# Antibody substitutions against FeoA

A phenylalanine, set on a strand amid aliphatic and polar residues, was the only aromatic side chain at this site on FeoA, a component of the ferrous iron uptake system from Cyclobacteriaceae. All structures and binding effects described here were computed, not measured in a laboratory.

Target sequence: MTADQLKISHSAIIEDLIDSPLKVNLMELGFLPGKKITLQFKAPSNGPLAFLIENTLLALRKQEAALLQVKIIS

Starting antibody Fv: VH: QITLKESGPTLVKPTQTLTLTCTFSGFSLSIPEILPSWIRQPPGKALEWLASILANDDKLNNPSLKSRLTVTKDTSKNQVVLTMTNMDPVDTATYYCARLSFDYLKWPTIDIWGQGTLVTVSS VL: DIQMTQSPSSLSTSVGDRVTITCRASQDIRNRLAWYQQKPGKAPKLLIYAASSLQSGVASRFSGSGSGTDFTFTISSLQPEDVATYFCQQDKKLPLTFGQGTKLEIK

This is the structural model for those sequences.
């Protein structure tokens, strides 16, 4: 699944990044394979998805979060 | 015009609980990109981030102070409240509320600060 | 916690001079650094974010550079209204941490 499909307060491990012009930028922000992310909140009306990663809060658009392939931690 | 205004006591005795209120004008605290935050500056020392509150009312606290801090949000009054227990003279500082705002593909930025309120802790 | 160390603690210089202030992080923060200006009795004002990006409405004489652990803030030509305390802040990792500030004065 991709990170845009996470539910609020749920966590996942990043498995890979989908190839795109943003891949390097996302990796430079810290979205790397093996890193845990948590969806902290989701704004209404297709607003930002805010992820916590290594004590860092980063906002992504839905289409940007969809570039992160993740495995839910259950 | 967007303004943030801190209010509360200016003098607190050691061991007492401090309660400060920040009133936001010119925008709604229901906006999910906005993280109300509290920051303090002891006289002659660096600014210290205390806490932020998320749109879903989750809190991010400075770990060094987390047991002493409570932050709450009342969107109907457009207010955020800081409560800090067991005050000590070392907690004397100017307390600021601030607006931390998300931008996409960037770390959130503090774009607006309140004027600050000096709180003195004196026996 | 990431410690931020500014240098110098104070600086006195003349109108028109170039001002340079440095900030060092205790660990790699990439470009996750902001610079603020604070005048006495006033709220801090954001000048520069992401190490080198100028905030909207801020004069072009202000600039920032650096990455990793070493960062520089520059005023290309000091103006009288630039008398203030300047400080850096990292936003790479919580807790957010600030430099102790540099007090800038005119001779």
């Amino acid at each position: 699944m991709t990170a845009d499909q996470l539910k609020i307060s749920h966590s996942a491990i990043i498995e890979d990044l989908i190839d795109s012009p943003l891949k390097v930028n996302l990796m430079e922000l810290g979205f790397l394979p093996g890193k845990k992310i948590t969806l902290q909140f989701k704004a209404p009306s297709n607003g930002p998805l805010a992820f916590l990663i290594e004590n860092t809060l980063l906002a992504l658009r839905k289409q940007e979060a969809a570039l992160l392939q993740v495995k839910i931690i259950s | 015009q967007i303004t943030l205004k801190e209010s509360g006591p200016t003098l607190v005795k050691p061991t007492q609980t401090l309660t400060l209120t920040c009133t936001f004008s010119g925008f709604s605290l229901s906006i999910p990109e906005i993280l109300p935050s509290w920051i303090r500056q002891p006289p002659g020392k660096a600014l210290e981030w205390l806490a932020s509150i998320l749109a879903n009312d989750d809190k991010l606290n400075n770990p060094s102070l987390k047991s002493r801090l409570t932050v709450t949000k009342d969107t109907s009054k457009n207010q955020v409240v800081l409560t800090m227990t067991n005050m000590d003279p070392v907690d004397t500082a100017t307390y600021y509320c601030a607006r931390l705002s998300f931008d996409y593909l960037k770390w959130p930025t503090i774009d607006i600060w309140g004027q600050g309120t000096l709180v003195t802790v004196s026996s | 916690d990431i410690q931020m160390t500014q240098s110098p603690s104070s600086l006195s210089t003349s109108v028109g001079d170039r001002v340079t202030i440095t900030c060092r992080a205790s660990q790699d923060i990439r470009n996750r650094l902001a610079w603020y200006q604070q005048k006495p009795g006033k709220a801090p004002k954001l000048l520069i974010y992401a190490a080198s990006s100028l905030q909207s409405g801020v004069a072009s004489r202000f600039s920032g550079s650096g990455s990793g652990t070493d960062f520089t803030f520059t005023i290309s030509s000091l103006q009288p209204e630039d008398v203030a305390t300047y400080f850096c802040q990292q936003d790479k990792k919580l807790p957010l941490t600030f430099g102790q500030g540099t007090k800038l004065e005119i001779k």

Numbering runs sequentially along each chain. Binder residues are marked heavy or light, and all others belong to the target. The starting design, the first running best, could not be placed reliably on FeoA.

## Light L94P

Light L94P, in CDR-L3, was predicted to weaken binding. Proline removed a backbone NH and restricted the loop, but neither version had a dependable pose to explain the loss.

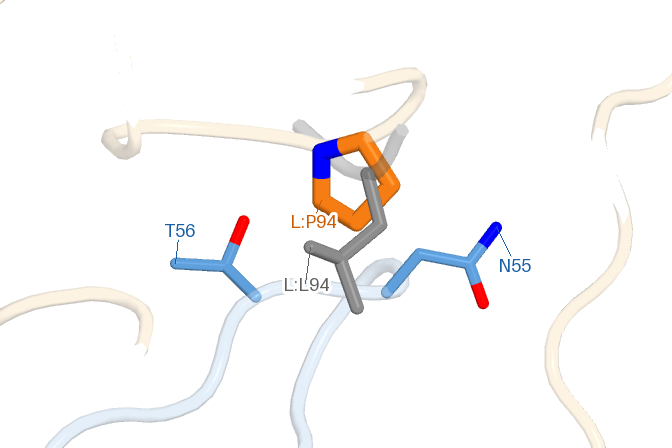
Light L94P is shown near target Asn55 and Thr56, with the old side chain gray, the new one orange and target residues blue. These views use one predicted model apiece and draw its polar contacts as dashes; some don't hold up in repeat predictions, and the text doesn't count them.

## Heavy E33Y + L35D

With heavy E33Y + L35D, the modelled binder gripped the target worse. CDR-H1 traded an acid for an aromatic ring and a hydrophobic side chain for an acid. Placement remained uncertain, and neither substitution could be blamed alone.

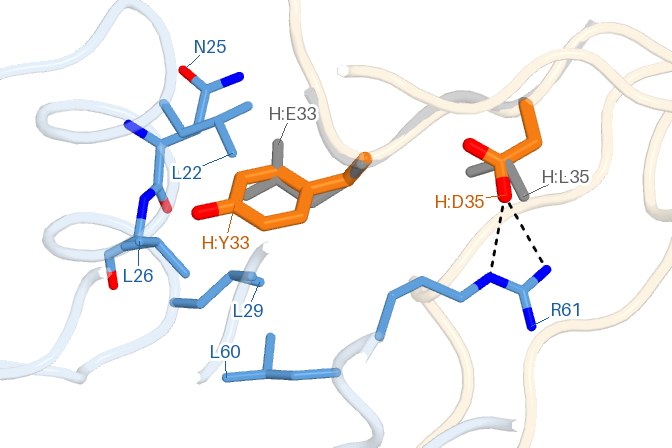
Heavy E33Y + L35D is shown near target Leu22, Asn25, Leu26 and Leu29, with the old binder laid onto the new pose.

## Heavy P32W + P108W

Carrying heavy P32W + P108W, the binder formed a weaker predicted interaction than the running best. Bulky rings replaced prolines in CDR-H1 and CDR-H3, with no trustworthy contacts to account for the result.

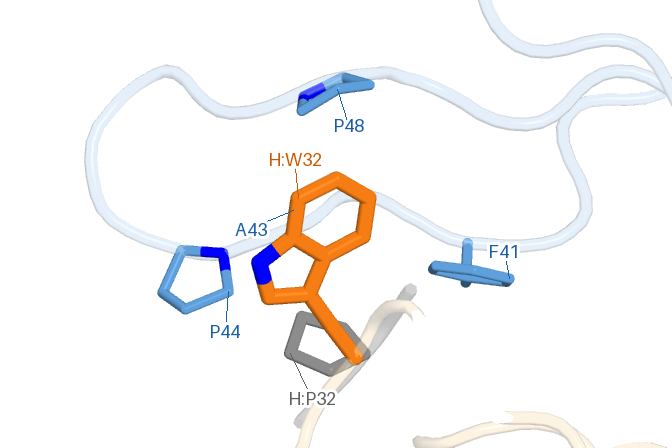
Heavy P32W is shown with target Phe41, Ala43, Pro44 and Pro48.

## Heavy E33L

Heavy E33L left computed binding essentially untouched. Replacing this CDR-H1 charge with a hydrophobic side chain did not settle the pose, and the substitution was not kept.

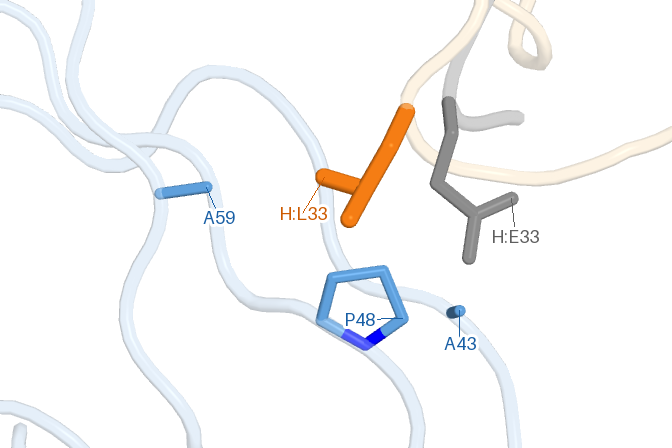
Heavy E33L is shown with target Ala43, Pro48 and Ala59.

## Heavy P108A

Heavy P108A was predicted to weaken binding. Alanine may have loosened CDR-H3, although the unresolved pose offered no contacts to support that idea. The starting design remained the running best.

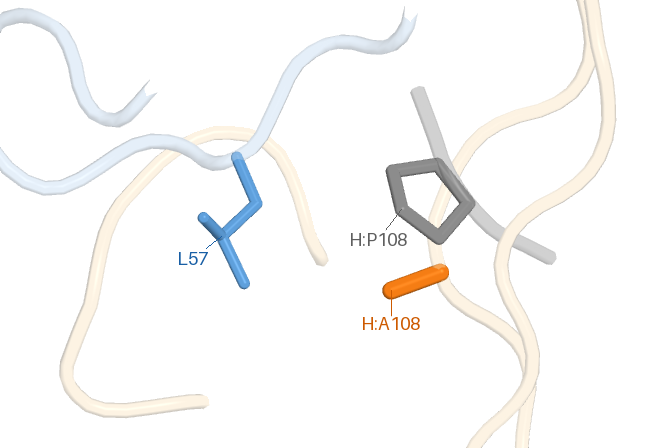
Heavy P108A is shown with target Leu57.

## Heavy K106P

With heavy K106P, the modelled binder gripped the target far better, and this candidate became the running best. Where the lysine version had no clear placement, the new CDR-H3 proline rested against target Leu29 and Leu58, and its backbone hydrogen-bonded to that of Ala59.

The nonpolar ring probably suited those leucines better than a flexible, charged lysine. It may also have held the loop in a shape that could pair with the target strand.

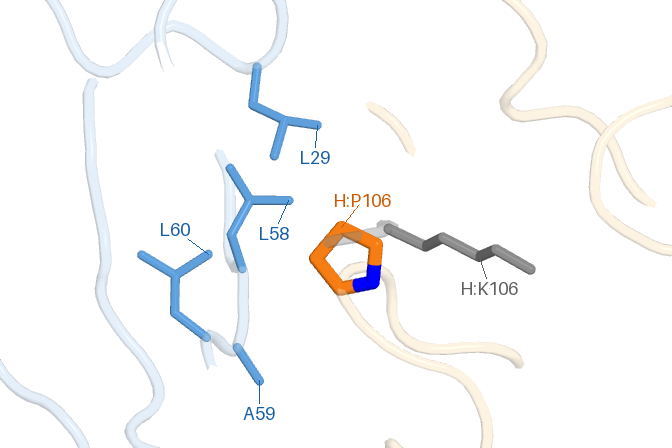
Heavy K106P is shown with target Leu29, Leu58, Ala59 and Leu60.

## Heavy P106L + W107V

Carrying heavy P106L + W107V, the binder formed a far weaker predicted interaction and lost its defined pose. Heavy Pro106 had supplied packing and the bond to Ala59, while heavy Trp107 had covered Leu29, Thr56 and Leu58. Both replacements were hydrophobic, suggesting that shape mattered too, though their effects could not be separated.

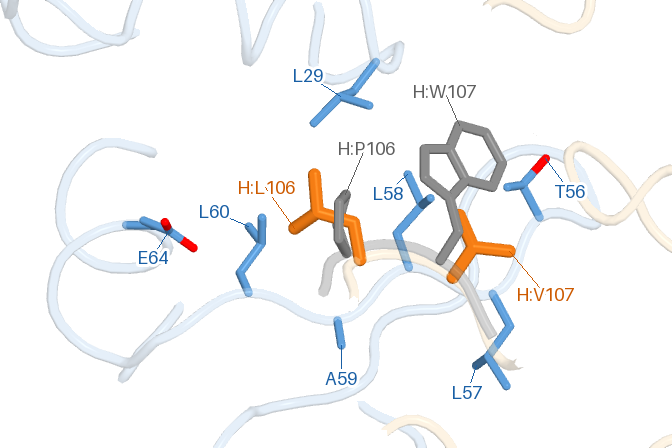
Heavy P106L + W107V is shown with target Leu29, Thr56, Leu58 and Ala59.

## Light L94Q

Light L94Q compromised computed binding. Leucine had made a backbone-to-backbone hydrogen bond with target Asn55, whereas glutamine only grazed Asn55, Thr56 and Leu57. Light Arg30 also lost its bond to the Glu28 backbone, so the polar replacement may have shifted how the light chain sat.

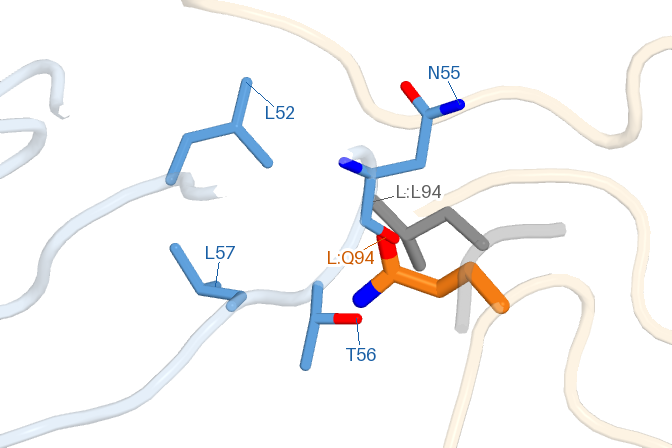
Light L94Q is shown with target Leu52, Asn55, Thr56 and Leu57.

## Heavy L105I

Heavy L105I, in CDR-H3, was predicted to weaken binding. Leucine had reached target Pro48, Ala59 and Arg61, but isoleucine kept only Ala59, and heavy Pro32 lost Ala43. New packing elsewhere against Phe41 and Leu57 did not compensate. Branching closer to the backbone probably fitted this patch less well.

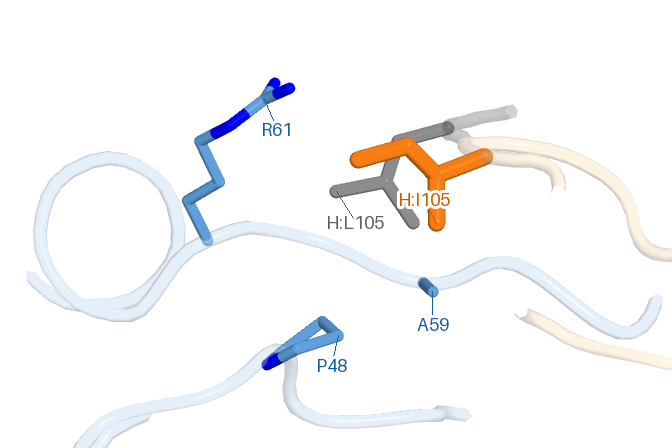
Heavy L105I is shown with target Pro48, Ala59 and Arg61.

## Heavy D58Q + L105W

With heavy D58Q + L105W, the modelled binder gripped the target about the same, and the pair was not retained. In CDR-H2, aspartate had only brushed target Ser9, while glutamine hydrogen-bonded to it and lay against Ile8. Tryptophan kept the leucine's partners and added target Leu60.

Packing also appeared elsewhere, against Gln40 and Leu57. The contacts did not explain why these additions brought no net benefit.

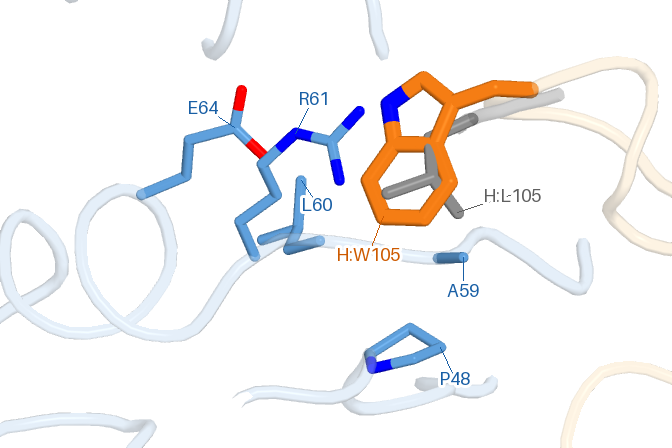
Heavy L105W is shown with target Pro48, Ala59, Leu60 and Arg61.

## Heavy W107L + light K93N

Carrying heavy W107L + light K93N, the binder formed a far weaker predicted interaction than the running best. Leucine retained target Leu58 but gave up Leu29 and Thr56. Heavy Phe102 lost Leu58, while heavy Pro108 gained Leu57. In CDR-L3, asparagine hydrogen-bonded to Thr56, which lysine had merely skimmed. Losing the broad indole ring seemed the likelier cause, but this candidate did not isolate it.

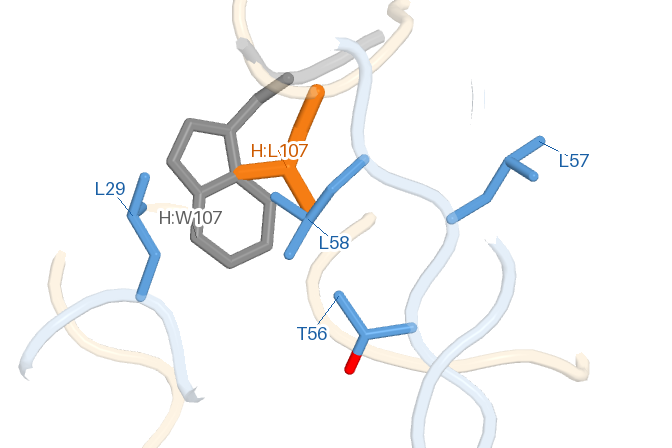
Heavy W107L is shown with target Leu29, Thr56, Leu57 and Leu58.

## Heavy P32T + L54V

Heavy P32T + L54V greatly improved computed binding, and both joined heavy K106P in the running best. In CDR-H1, threonine kept the proline's contact with target Phe41 but dropped Ala43 and Pro44. In CDR-H2, valine met Gln40 as leucine had. Heavy Leu60 gained Gln40 and Leu57, while heavy Phe102 lost Leu58.

These contacts did not readily explain so large a gain. A freer backbone or a smaller side chain may have let the loops seat better, and neither substitution could take sole credit.

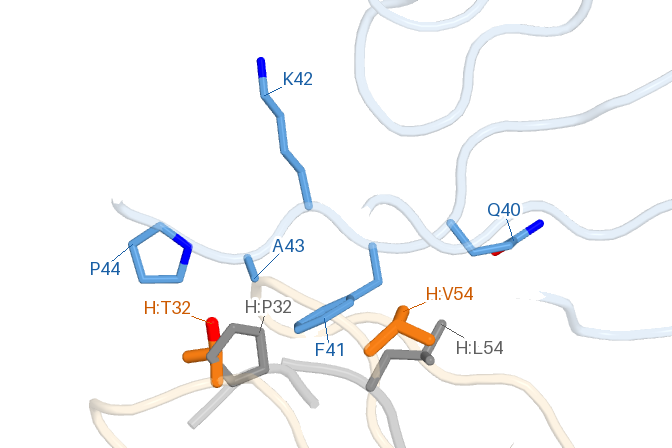
Heavy P32T + L54V is shown with target Gln40, Phe41, Ala43 and Pro44.

## Heavy L100K + F102V

Heavy L100K + F102V was predicted to weaken binding sharply, leaving no reliable pose. In CDR-H3, heavy Leu100 had scarcely reached Leu57, but heavy Phe102 had spanned Phe41, Ala50, Leu57 and Ala59. Removing that ring, introducing a charge beside a nonpolar surface, or both could have been responsible.

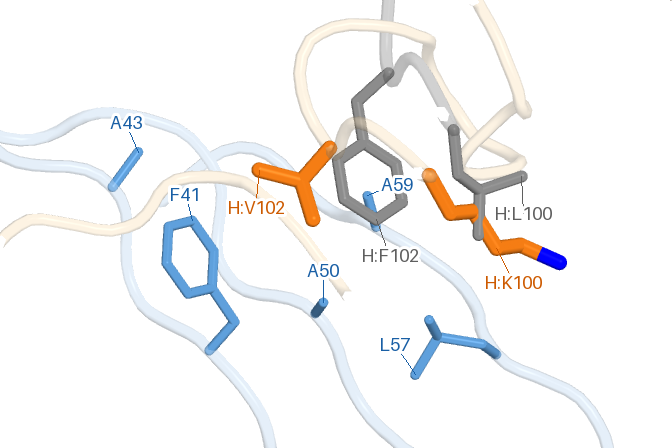
Heavy L100K + F102V is shown with target Phe41, Ala50, Leu57 and Ala59.

## Heavy T32I

With heavy T32I, the modelled binder gripped the target better, and the substitution was carried forward. Isoleucine held target Phe41 and recovered Ala43. Heavy Phe102 exchanged Ala50 for Leu58, and heavy Leu60 lost Gln40. Branched like threonine but larger and nonpolar, isoleucine probably matched this hydrophobic patch better without restoring proline's backbone constraint.

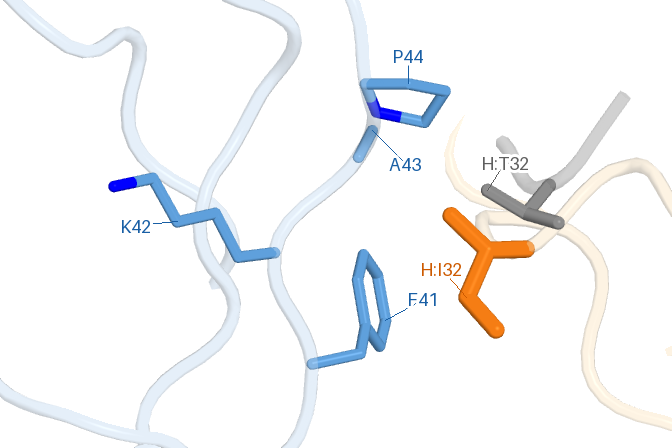
Heavy T32I is shown with target Phe41, Lys42, Ala43 and Pro44.

## Heavy W107F

Carrying heavy W107F, the binder formed a far weaker predicted interaction than the running best. Phenylalanine still met target Leu29 and Leu58 but missed Thr56, and heavy Leu105 lost Pro48. Gains elsewhere at Ala50 and Leu57 did not offset this. Leucine at this position had also missed Thr56, suggesting that tryptophan's full reach mattered beyond its aromatic character.

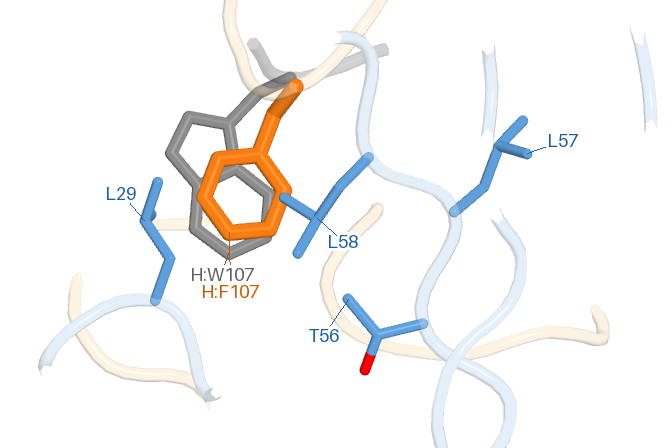
Heavy W107F is shown with target Leu29, Thr56, Leu57 and Leu58.

## Heavy L35Y

Heavy L35Y severely compromised computed binding. Both CDR-H1 side chains lay against target Phe41, so the contacts left the loss unexplained. Tyrosine's larger ring or its hydroxyl may have been hard to accommodate.

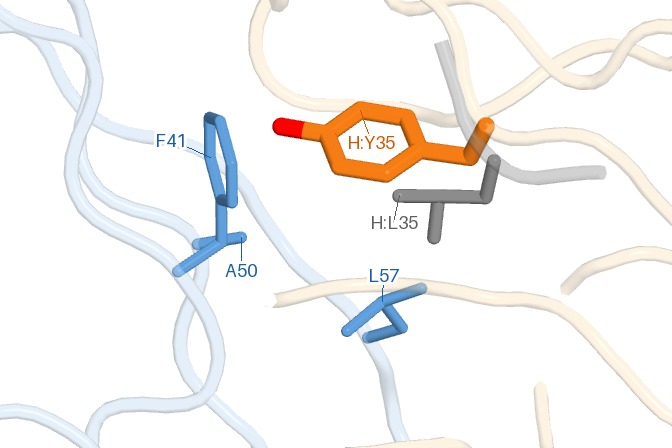
Heavy L35Y is shown with target Phe41, Ala50 and Leu57.

## The resulting design and the target's preferences

The best design overall carried heavy P32I + L54V + K106P and was predicted to bind far better than the start, with a confidently modelled interface.

Final sequence: VH: QITLKESGPTLVKPTQTLTLTCTFSGFSLSIIEILPSWIRQPPGKALEWLASIVANDDKLNNPSLKSRLTVTKDTSKNQVVLTMTNMDPVDTATYYCARLSFDYLPWPTIDIWGQGTLVTVSS VL: DIQMTQSPSSLSTSVGDRVTITCRASQDIRNRLAWYQQKPGKAPKLLIYAASSLQSGVASRFSGSGSGTDFTFTISSLQPEDVATYFCQQDKKLPLTFGQGTKLEIK

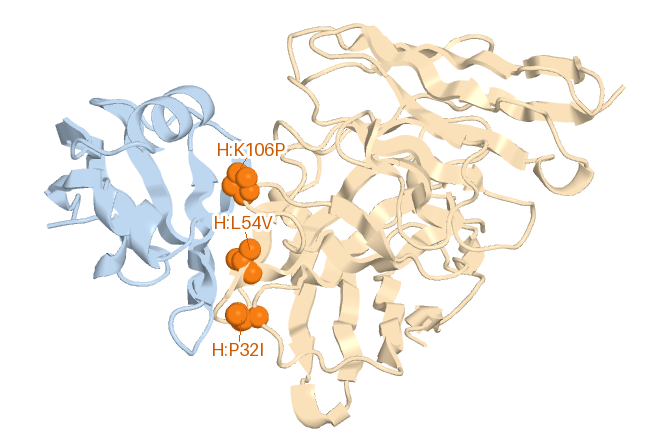
The final complex is shown with the target pale blue, the binder pale orange and side chains that differ from the start as orange spheres.

The predictions favored a hydrophobic CDR-H3 laid against the target strand from Thr56 to Ala59 and the helix residue Leu29. Single substitutions gave the strongest support to proline at heavy 106 and tryptophan at heavy 107. Heavy Phe102 bridged Phe41 and that strand, while heavy 105 did better with leucine, which reached Pro48 and Arg61, than with isoleucine.

Around Gln40 and Phe41, the models favored aliphatic side chains: isoleucine at heavy 32, leucine at heavy 35 and valine at heavy 54, the last tested only in a pair. The light chain supplied hydrogen bonds, from light Arg30, Lys92, Lys93 and Leu94 to target Glu28, Thr56, Glu54 and Asn55, respectively.

The predictions argued against shrinking heavy Trp107, putting tyrosine at heavy 35 or alanine at heavy 108, and replacing light Leu94 with proline or glutamine. They appeared to reward side-chain fit and backbone pairing more than added contact alone.